Engineer: The target is a translation initiation factor from a Flavobacteriales bacterium.

Target sequence: MKKRKKNIVYSTNPNYQYEYEDELENTIDKNNQNLKIHLNRHKADKFSVVIKNFIGTKDEMKKIEKNIKTKLGVGGSIKNNQIIIQGKVREKVIEILNSDGYKTTSVGG

Starting nanobody, numbered sequentially along the chain: QLQLVESGGGLVQAGGSMRLSCAASRNIEDYIMGWHRQAPGKQRELVAKINGDSALYADSVKGRFTISRDNTKNTVYLQMNSLKVEDTAVYYCAAQEDYDGWDYWGQGTQVTVSS

Structure prediction before any mutation:
Amino acid sequence: MKKRKKNIVYSTNPNYQYEYEDELENTIDKNNQNLKIHLNRHKADKFSVVIKNFIGTKDEMKKIEKNIKTKLGVGGSIKNNQIIIQGKVREKVIEILNSDGYKTTSVGG
Amino acid sequence: QLQLVESGGGLVQAGGSMRLSCAASRNIEDYIMGWHRQAPGKQRELVAKINGDSALYADSVKGRFTISRDNTKNTVYLQMNSLKVEDTAVYYCAAQEDYDGWDYWGQGTQVTVSS
């Protein structure tokens, strides 16, 4: 069943059909996404990588962030619907995302 | 406080097309924008959402509807083609500041598709 219920098992929720809409949001088509990968320079010659244009669920976004942080041993966060990875690591981030099936476009320097 | 105002709804014959607009009171670049609809006697459902250039659609409208945005005009659009009677609903524009749900809503615009 491509539609799954979340959080409805214990509830007489009048928004029952809304739970099926959440299953739609959990469906991710990686081939139709083109993530924009920015490299930002900060004070004291510090850098961050910002991943924009992700569309999907909060859980999938958190999974992407965690995977990158773990593989690169760096810090990161999610803010304003964007994934922020600490360090001058844009090319490594791109490699990880591409290996996970996401298309990417490098933006700026 | 972000304010959203929908326009473009009305009566249209089945097989026709219609474009909805959603004007935002300020810049929407960092928001996920979406269209929801609520048909008579049914619960509100997500129709489409957009983040930057990336869009996601409900299966029932895929291939017929297109969500787009113009950040310079603070406006989101829903192009609806090949309309069916079952597309009849009040359509709501919504904005999501973070992935924690839809934070801002318009008041809706009625779309009625006649056979």
């Amino acid at each position: 069943m491509k539609k799954r219920k979340k959080n409805i098992v214990y509830s007489t929720n009048p928004n029952y059909q809304y739970e099926y809409e959440d299953e739609l949001e959990n469906t991710i088509d990686k081939n139709n996404q083109n993530l924009k990968i920015h490299l930002n320079r900060h004070k004291a010659d510090k850098f961050s990588v910002v991943i924009k244009n992700f569309i999907g669920t909060k859980d999938e976004m958190k999974k992407i962030e965690k995977n990158i942080k773990t593989k690169l041993g760096v810090g990161g966060s999610i803010k304003n619907n964007q994934i922020i990875i600490q360090g001058k690591v844009r090319e490594k981030v791109i490699e990880i995302l591409n290996s996970d099936g996401y298309k990417t476009t490098s933006v700026g320097g | 406080q972000l304010q959203l105002v929908e326009s473009g709804g009305g009566l249209v014959q089945a097989g026709g097309s219609m474009r909805l607009s959603c004007a935002a009171s300020r810049n929407i670049e960092d928001y996920i924008m979406g269209w929801h609809r609520q048909a008579p006697g049914k619960q509100r459902e997500l129709v489409a959402k957009i983040n930057g250039d990336s869009a996601l659609y409900a299966d029932s409208v895929k291939g017929r509807f297109t969500i787009s945005r113009d950040n310079t005009k603070n406006t989101v659009y829903l192009q609806m083609n090949s309309l069916k009677v079952e597309d009849t609903a009040v359509y709501y524009c919504a904005a999501q500041e973070d992935y924690d749900g839809w934070d801002y809503w318009g008041q809706g615009t009625q779309v009625t598709v006649s056979s």

Analyst: All structures and effects discussed here come from computation, not from experiment.

Engineer: The first trial is I32->Y, in the binder's CDR1. How does it fare?

Analyst: It is predicted to impair binding. I32 rests against target N81, whereas with tyrosine the binder has no reliable placement. The larger aromatic ring may not fit there. The starting design remains the template, the best design so far, on which each trial builds.

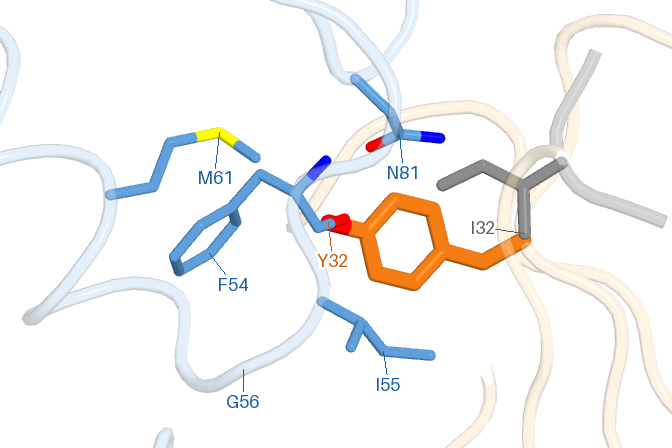
I32->Y with target F54, I55, G56, M61 and N81, showing the old side chain in gray, the new in orange and target residues in blue. These views use one predicted model apiece and draw its polar contacts as dashes; only those that persist from model to model count as bonds in the text.

Engineer: What about D30->I, also in CDR1?

Analyst: That edit is computed to be favorable. Position 30 keeps its backbone hydrogen bond to target N81, and isoleucine adds packing against target N80. The binder shifts, and its N51 gains a hydrogen bond to the backbone of target N81. A nonpolar side chain plausibly settles against this loop more easily than a carboxylate, which is costly to strip of water. I30 joins the template.

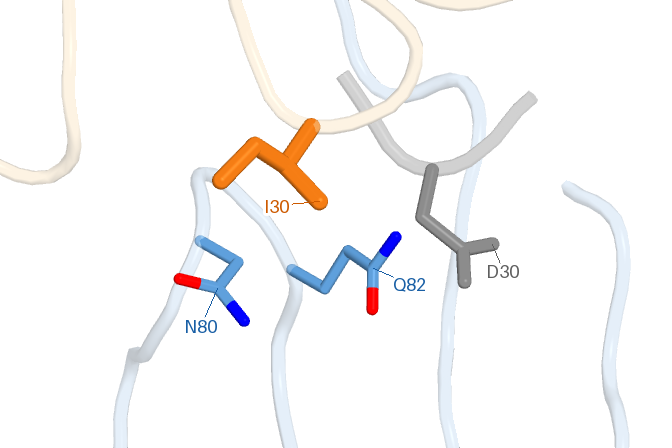
D30->I with target N80 and Q82.

Engineer: And the neighboring edit, Y31->I?

Analyst: It is computed to be unfavorable. Either side chain only grazes target N81, but the binder moves. Its K49 and N51 lose hydrogen bonds to the backbones of target G56 and N81, respectively, which may outweigh new packing between N51 and target I55. The template keeps Y31.

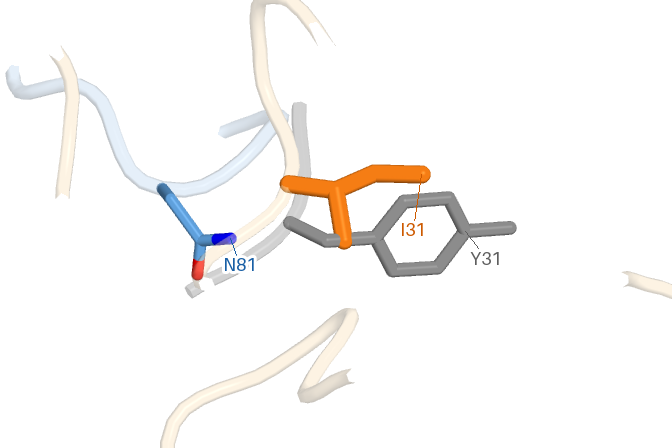
Y31->I with target N81.

Engineer: What happens with K49->R in CDR2 and Y99->N in CDR3 together?

Analyst: The pair is predicted to impair binding severely. In the template, K49 lies against target I55 and hydrogen-bonds to the backbone of target G56, while Y99 has no consistent partner. The variant yields no trustworthy arrangement. Arginine keeps the charge with a broader tip, and asparagine removes an aromatic ring, but neither can be singled out. Both are dropped.

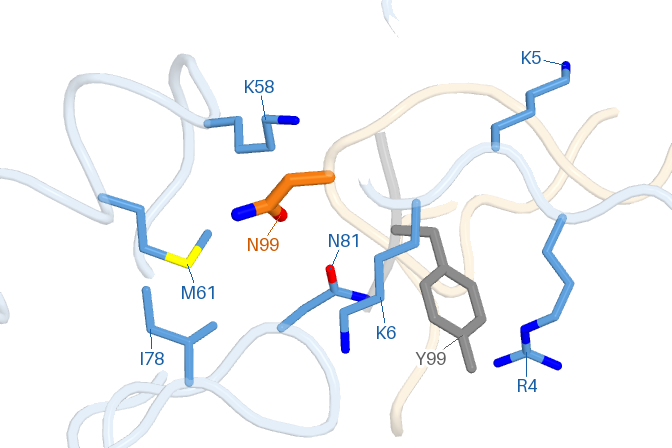
Y99->N, with the variant overlaid on the earlier design's pose, beside target R4, K5, K6, K58, M61, I78 and N81.

Engineer: How does D53->E in CDR2 compare?

Analyst: Predicted binding is essentially unchanged. Both acids form a salt bridge with K36, on a target strand. The pose adjusts, and the hydrogen bond to target N53 now comes from the binder's backbone instead of its side chain. The extra length seems tolerable with the charge preserved. The template stays as it is.

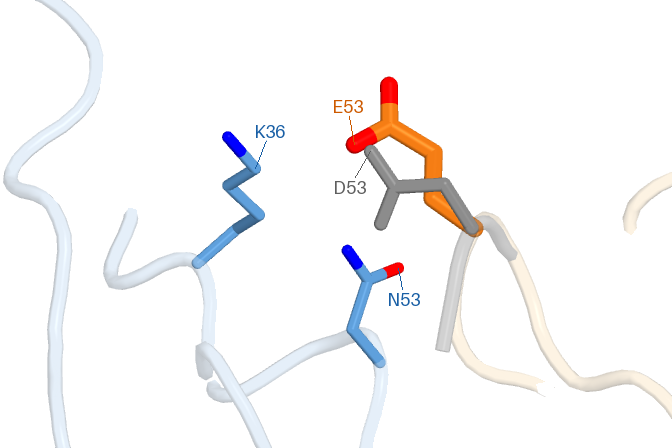
D53->E with target K36 and N53.

Engineer: What does I50->F do in that same loop?

Analyst: It is computed to be strongly unfavorable. I50 makes only marginal contact with target I55, and the phenylalanine variant cannot be placed with confidence. So slight a contact doesn't explain the loss, though the ring might disturb the binder's own packing beneath CDR2. I50 stays.

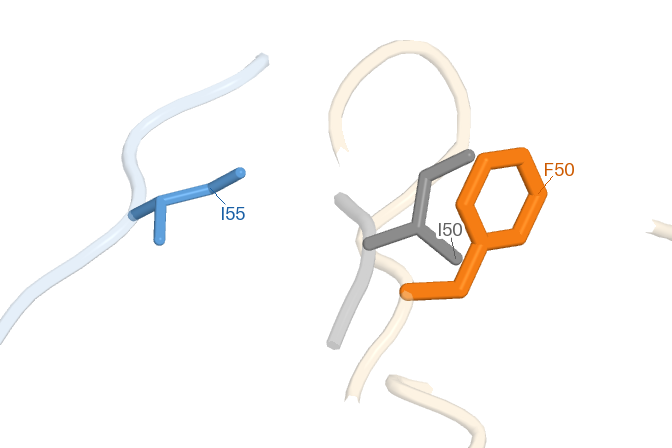
I50->F with target I55.

Engineer: And D100->Q, in CDR3?

Analyst: The computed effect is about neutral. D100 forms a salt bridge with K58, on a target helix, whereas glutamine hardly reaches that lysine in the shifted complex. The bridge may contribute little overall, as is common when water competes for the charges. The template retains D100.

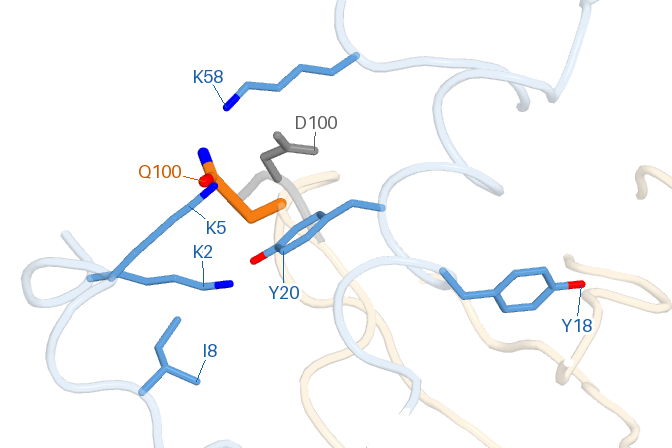
D100->Q with target K2, K5, I8, Y18, Y20 and K58.

Engineer: What comes of A55->P, in CDR2?

Analyst: Proline is predicted to improve binding. Like alanine, it only brushes target I55, but the binder repositions. The backbone of its D53 gains a hydrogen bond to target N53, and its Y99 gains one to the backbone of target G56. Proline restricts backbone rotation, so it may act indirectly by holding CDR2 in a useful shape. P55 enters the template.

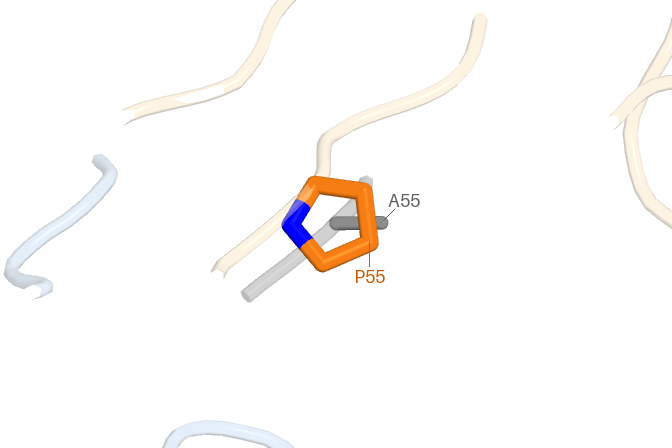
A55->P, with no target residue near enough to be drawn.

Engineer: How does Y31->I fare on this updated template?

Analyst: Again it is predicted to impair binding. The pose changes, yet both residues remain at the fringe of target N81, so the contacts offer no explanation. Y31 is kept.

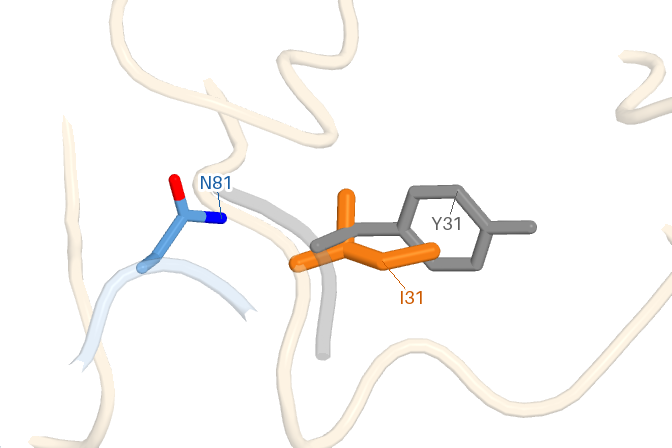
Y31->I beside target N81.

Engineer: What about combining I50->L and S54->T in CDR2?

Analyst: That combination is computed to be highly unfavorable. While I50 scarcely meets target I55, S54 nestles against target N53 and I55 and hydrogen-bonds to the backbone of that asparagine. No dependable complex emerges for the variant. Both edits preserve chemical character but alter branching, which could matter in a tight space. Their effects can't be separated, and neither is adopted.

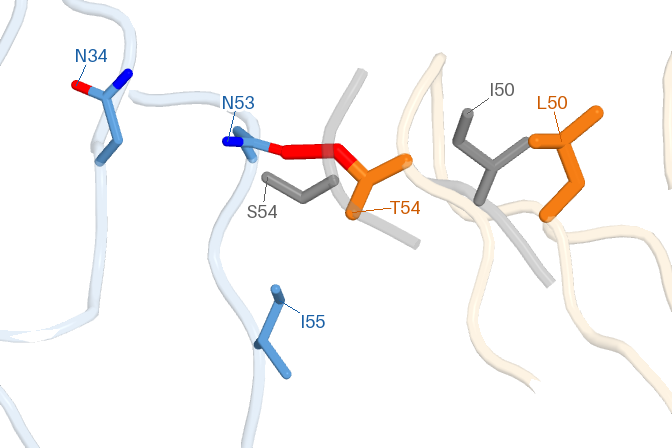
S54->T and I50->L with target N34, N53 and I55.

Engineer: And D53->Y together with S54->Y?

Analyst: They are predicted to impair binding greatly. The template's D53 pairs with target K36 and hydrogen-bonds to target N53, while S54 fits against target N53 and I55. With the tyrosines, the binder's position becomes uncertain. Lost charge, added bulk or both could be responsible. The template is unchanged.

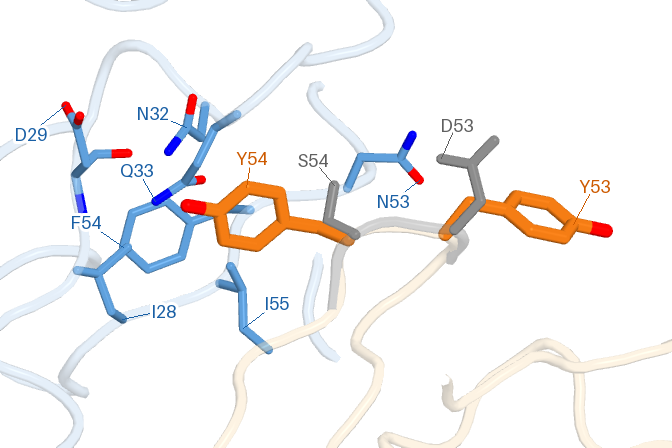
S54->Y and D53->Y, with the variant overlaid on the earlier design's pose, beside target I28, D29, N32, Q33, N53, F54 and I55.

Engineer: What is the effect of D98->Y, in CDR3?

Analyst: It is computed to be unfavorable. D98 skims target N80 and N81, and tyrosine skims only N81. As the binder moves, its L56 trades packing on target L24 for target N26, and its D100 settles against target K58. Giving up a hydrophobic leucine pairing may be the cost. D98 remains.

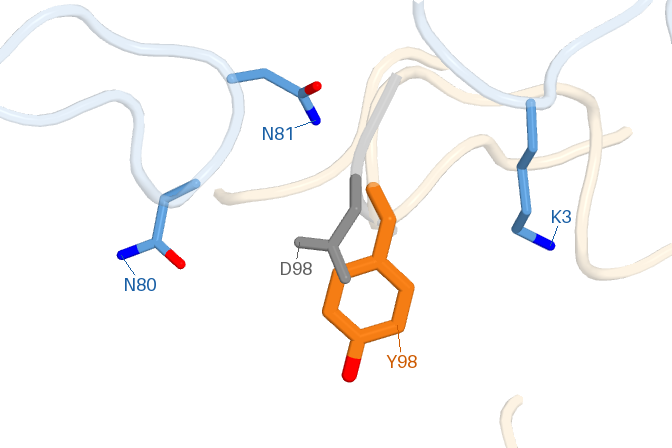
D98->Y with target K3, N80 and N81.

Engineer: How about D53->G by itself?

Analyst: Glycine is predicted to impair binding sharply. It removes the side chain that engages target K36 and N53, and no convincing pose remains. Since glutamate is tolerated, the negative charge probably matters, although glycine may also loosen the loop. The edit is discarded.

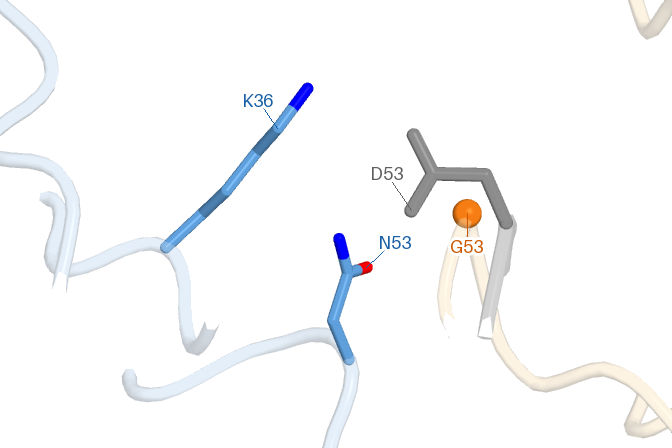
D53->G with target K36 and N53.

Engineer: What do I32->T and S54->D do together?

Analyst: The computed effect is very unfavorable. I32 normally leans on target N81, and S54 on target N53 and I55, but the variant's contacts can't be reliably assigned. Threonine reduces nonpolar surface, while aspartate puts another charge beside binder D53. Either could contribute, and the template takes neither.

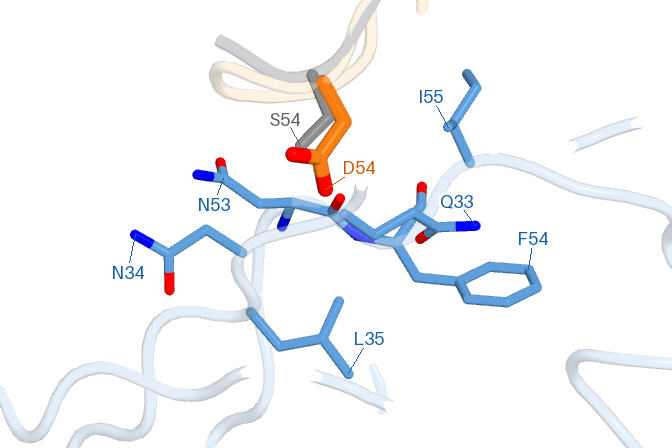
S54->D, with the variant overlaid on the earlier design's pose, beside target Q33, N34, L35, N53, F54 and I55.

Engineer: And I32->M combined with D53->E?

Analyst: This pair is predicted to improve binding. In the shifted complex, position 32 exchanges packing against target N81 for target I55, a hydrophobic partner suited to flexible methionine. E53 keeps the salt bridge to target K36 and its backbone hydrogen bond to target N53, though the side-chain bond goes. The neutral result for D53->E hints that methionine helps, but it comes from an earlier template, so the credit stays with the pair. Both carry forward.

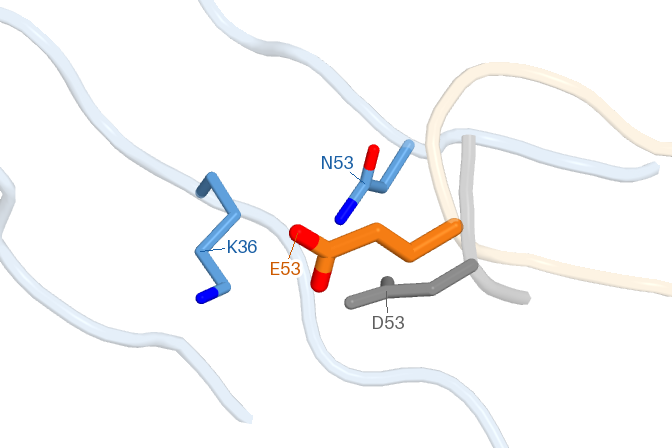
D53->E beside target K36 and N53.

Engineer: What about P55->V in CDR2 with D103->Q in CDR3?

Analyst: Together they are computed to be strongly unfavorable. P55 lightly touches target I55, as D103 does target K3 and R4, and neither replacement holds a consistent contact. The binder shifts, so its M32 and K49 lose their packing against target I55, and its framework L46 leaves target L24. New hydrogen bonds, from binder K49 to target N26 and from binder D98 to target N80 and N81, apparently don't compensate. Neither edit can be blamed alone, and the template stands.

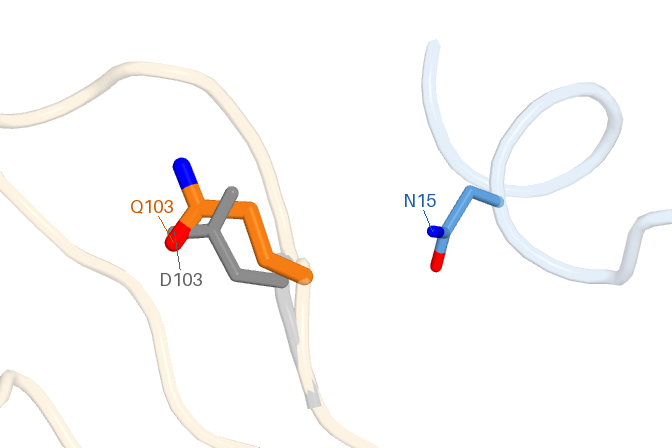
D103->Q, with the old binder overlaid on the new pose, beside target N15.

Engineer: Which design is best overall?

Analyst: The one carrying D30->I, I32->M, D53->E and A55->P. Its predicted binding is far better than that of the start, with moderate confidence in the modelled interface.

Its sequence is: QLQLVESGGGLVQAGGSMRLSCAASRNIEIYMMGWHRQAPGKQRELVAKINGESPLYADSVKGRFTISRDNTKNTVYLQMNSLKVEDTAVYYCAAQEDYDGWDYWGQGTQVTVSS

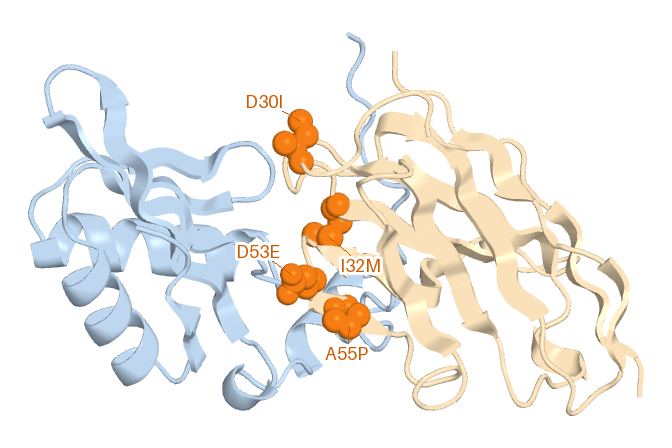
The whole final complex, with the target pale blue, the binder pale orange and side chains that differ from the start as orange spheres.

Engineer: So what does this target want from a binder?

Analyst: The predictions favor nonpolar packing and backbone hydrogen bonding around two target loops. At target N80 and N81, binder I30 supplies packing, while the backbones of I30, Q96, E97 and Y99 hydrogen-bond to N81. Around target I55 gather binder M32, K49, S54 and L56. Binder N51 hydrogen-bonds to both loops, aromatic Y99 lies across them and target K58 and M61, and binder L46 and L56 cover target L24. Several of these roles rest on the modelled structure alone.

Within the binder, the predictions favor isoleucine at 30, an acid at 53 facing target K36, methionine at 32 alongside E53, and proline at 55. They also favor keeping Y31, I50 and D98, despite their slight contacts. Small serine looks safest at 54, although its replacements all come with other edits, while the charge at 100 appears dispensable. They disfavor aromatic rings at 32, 50 and 98, and removing the acid at 53.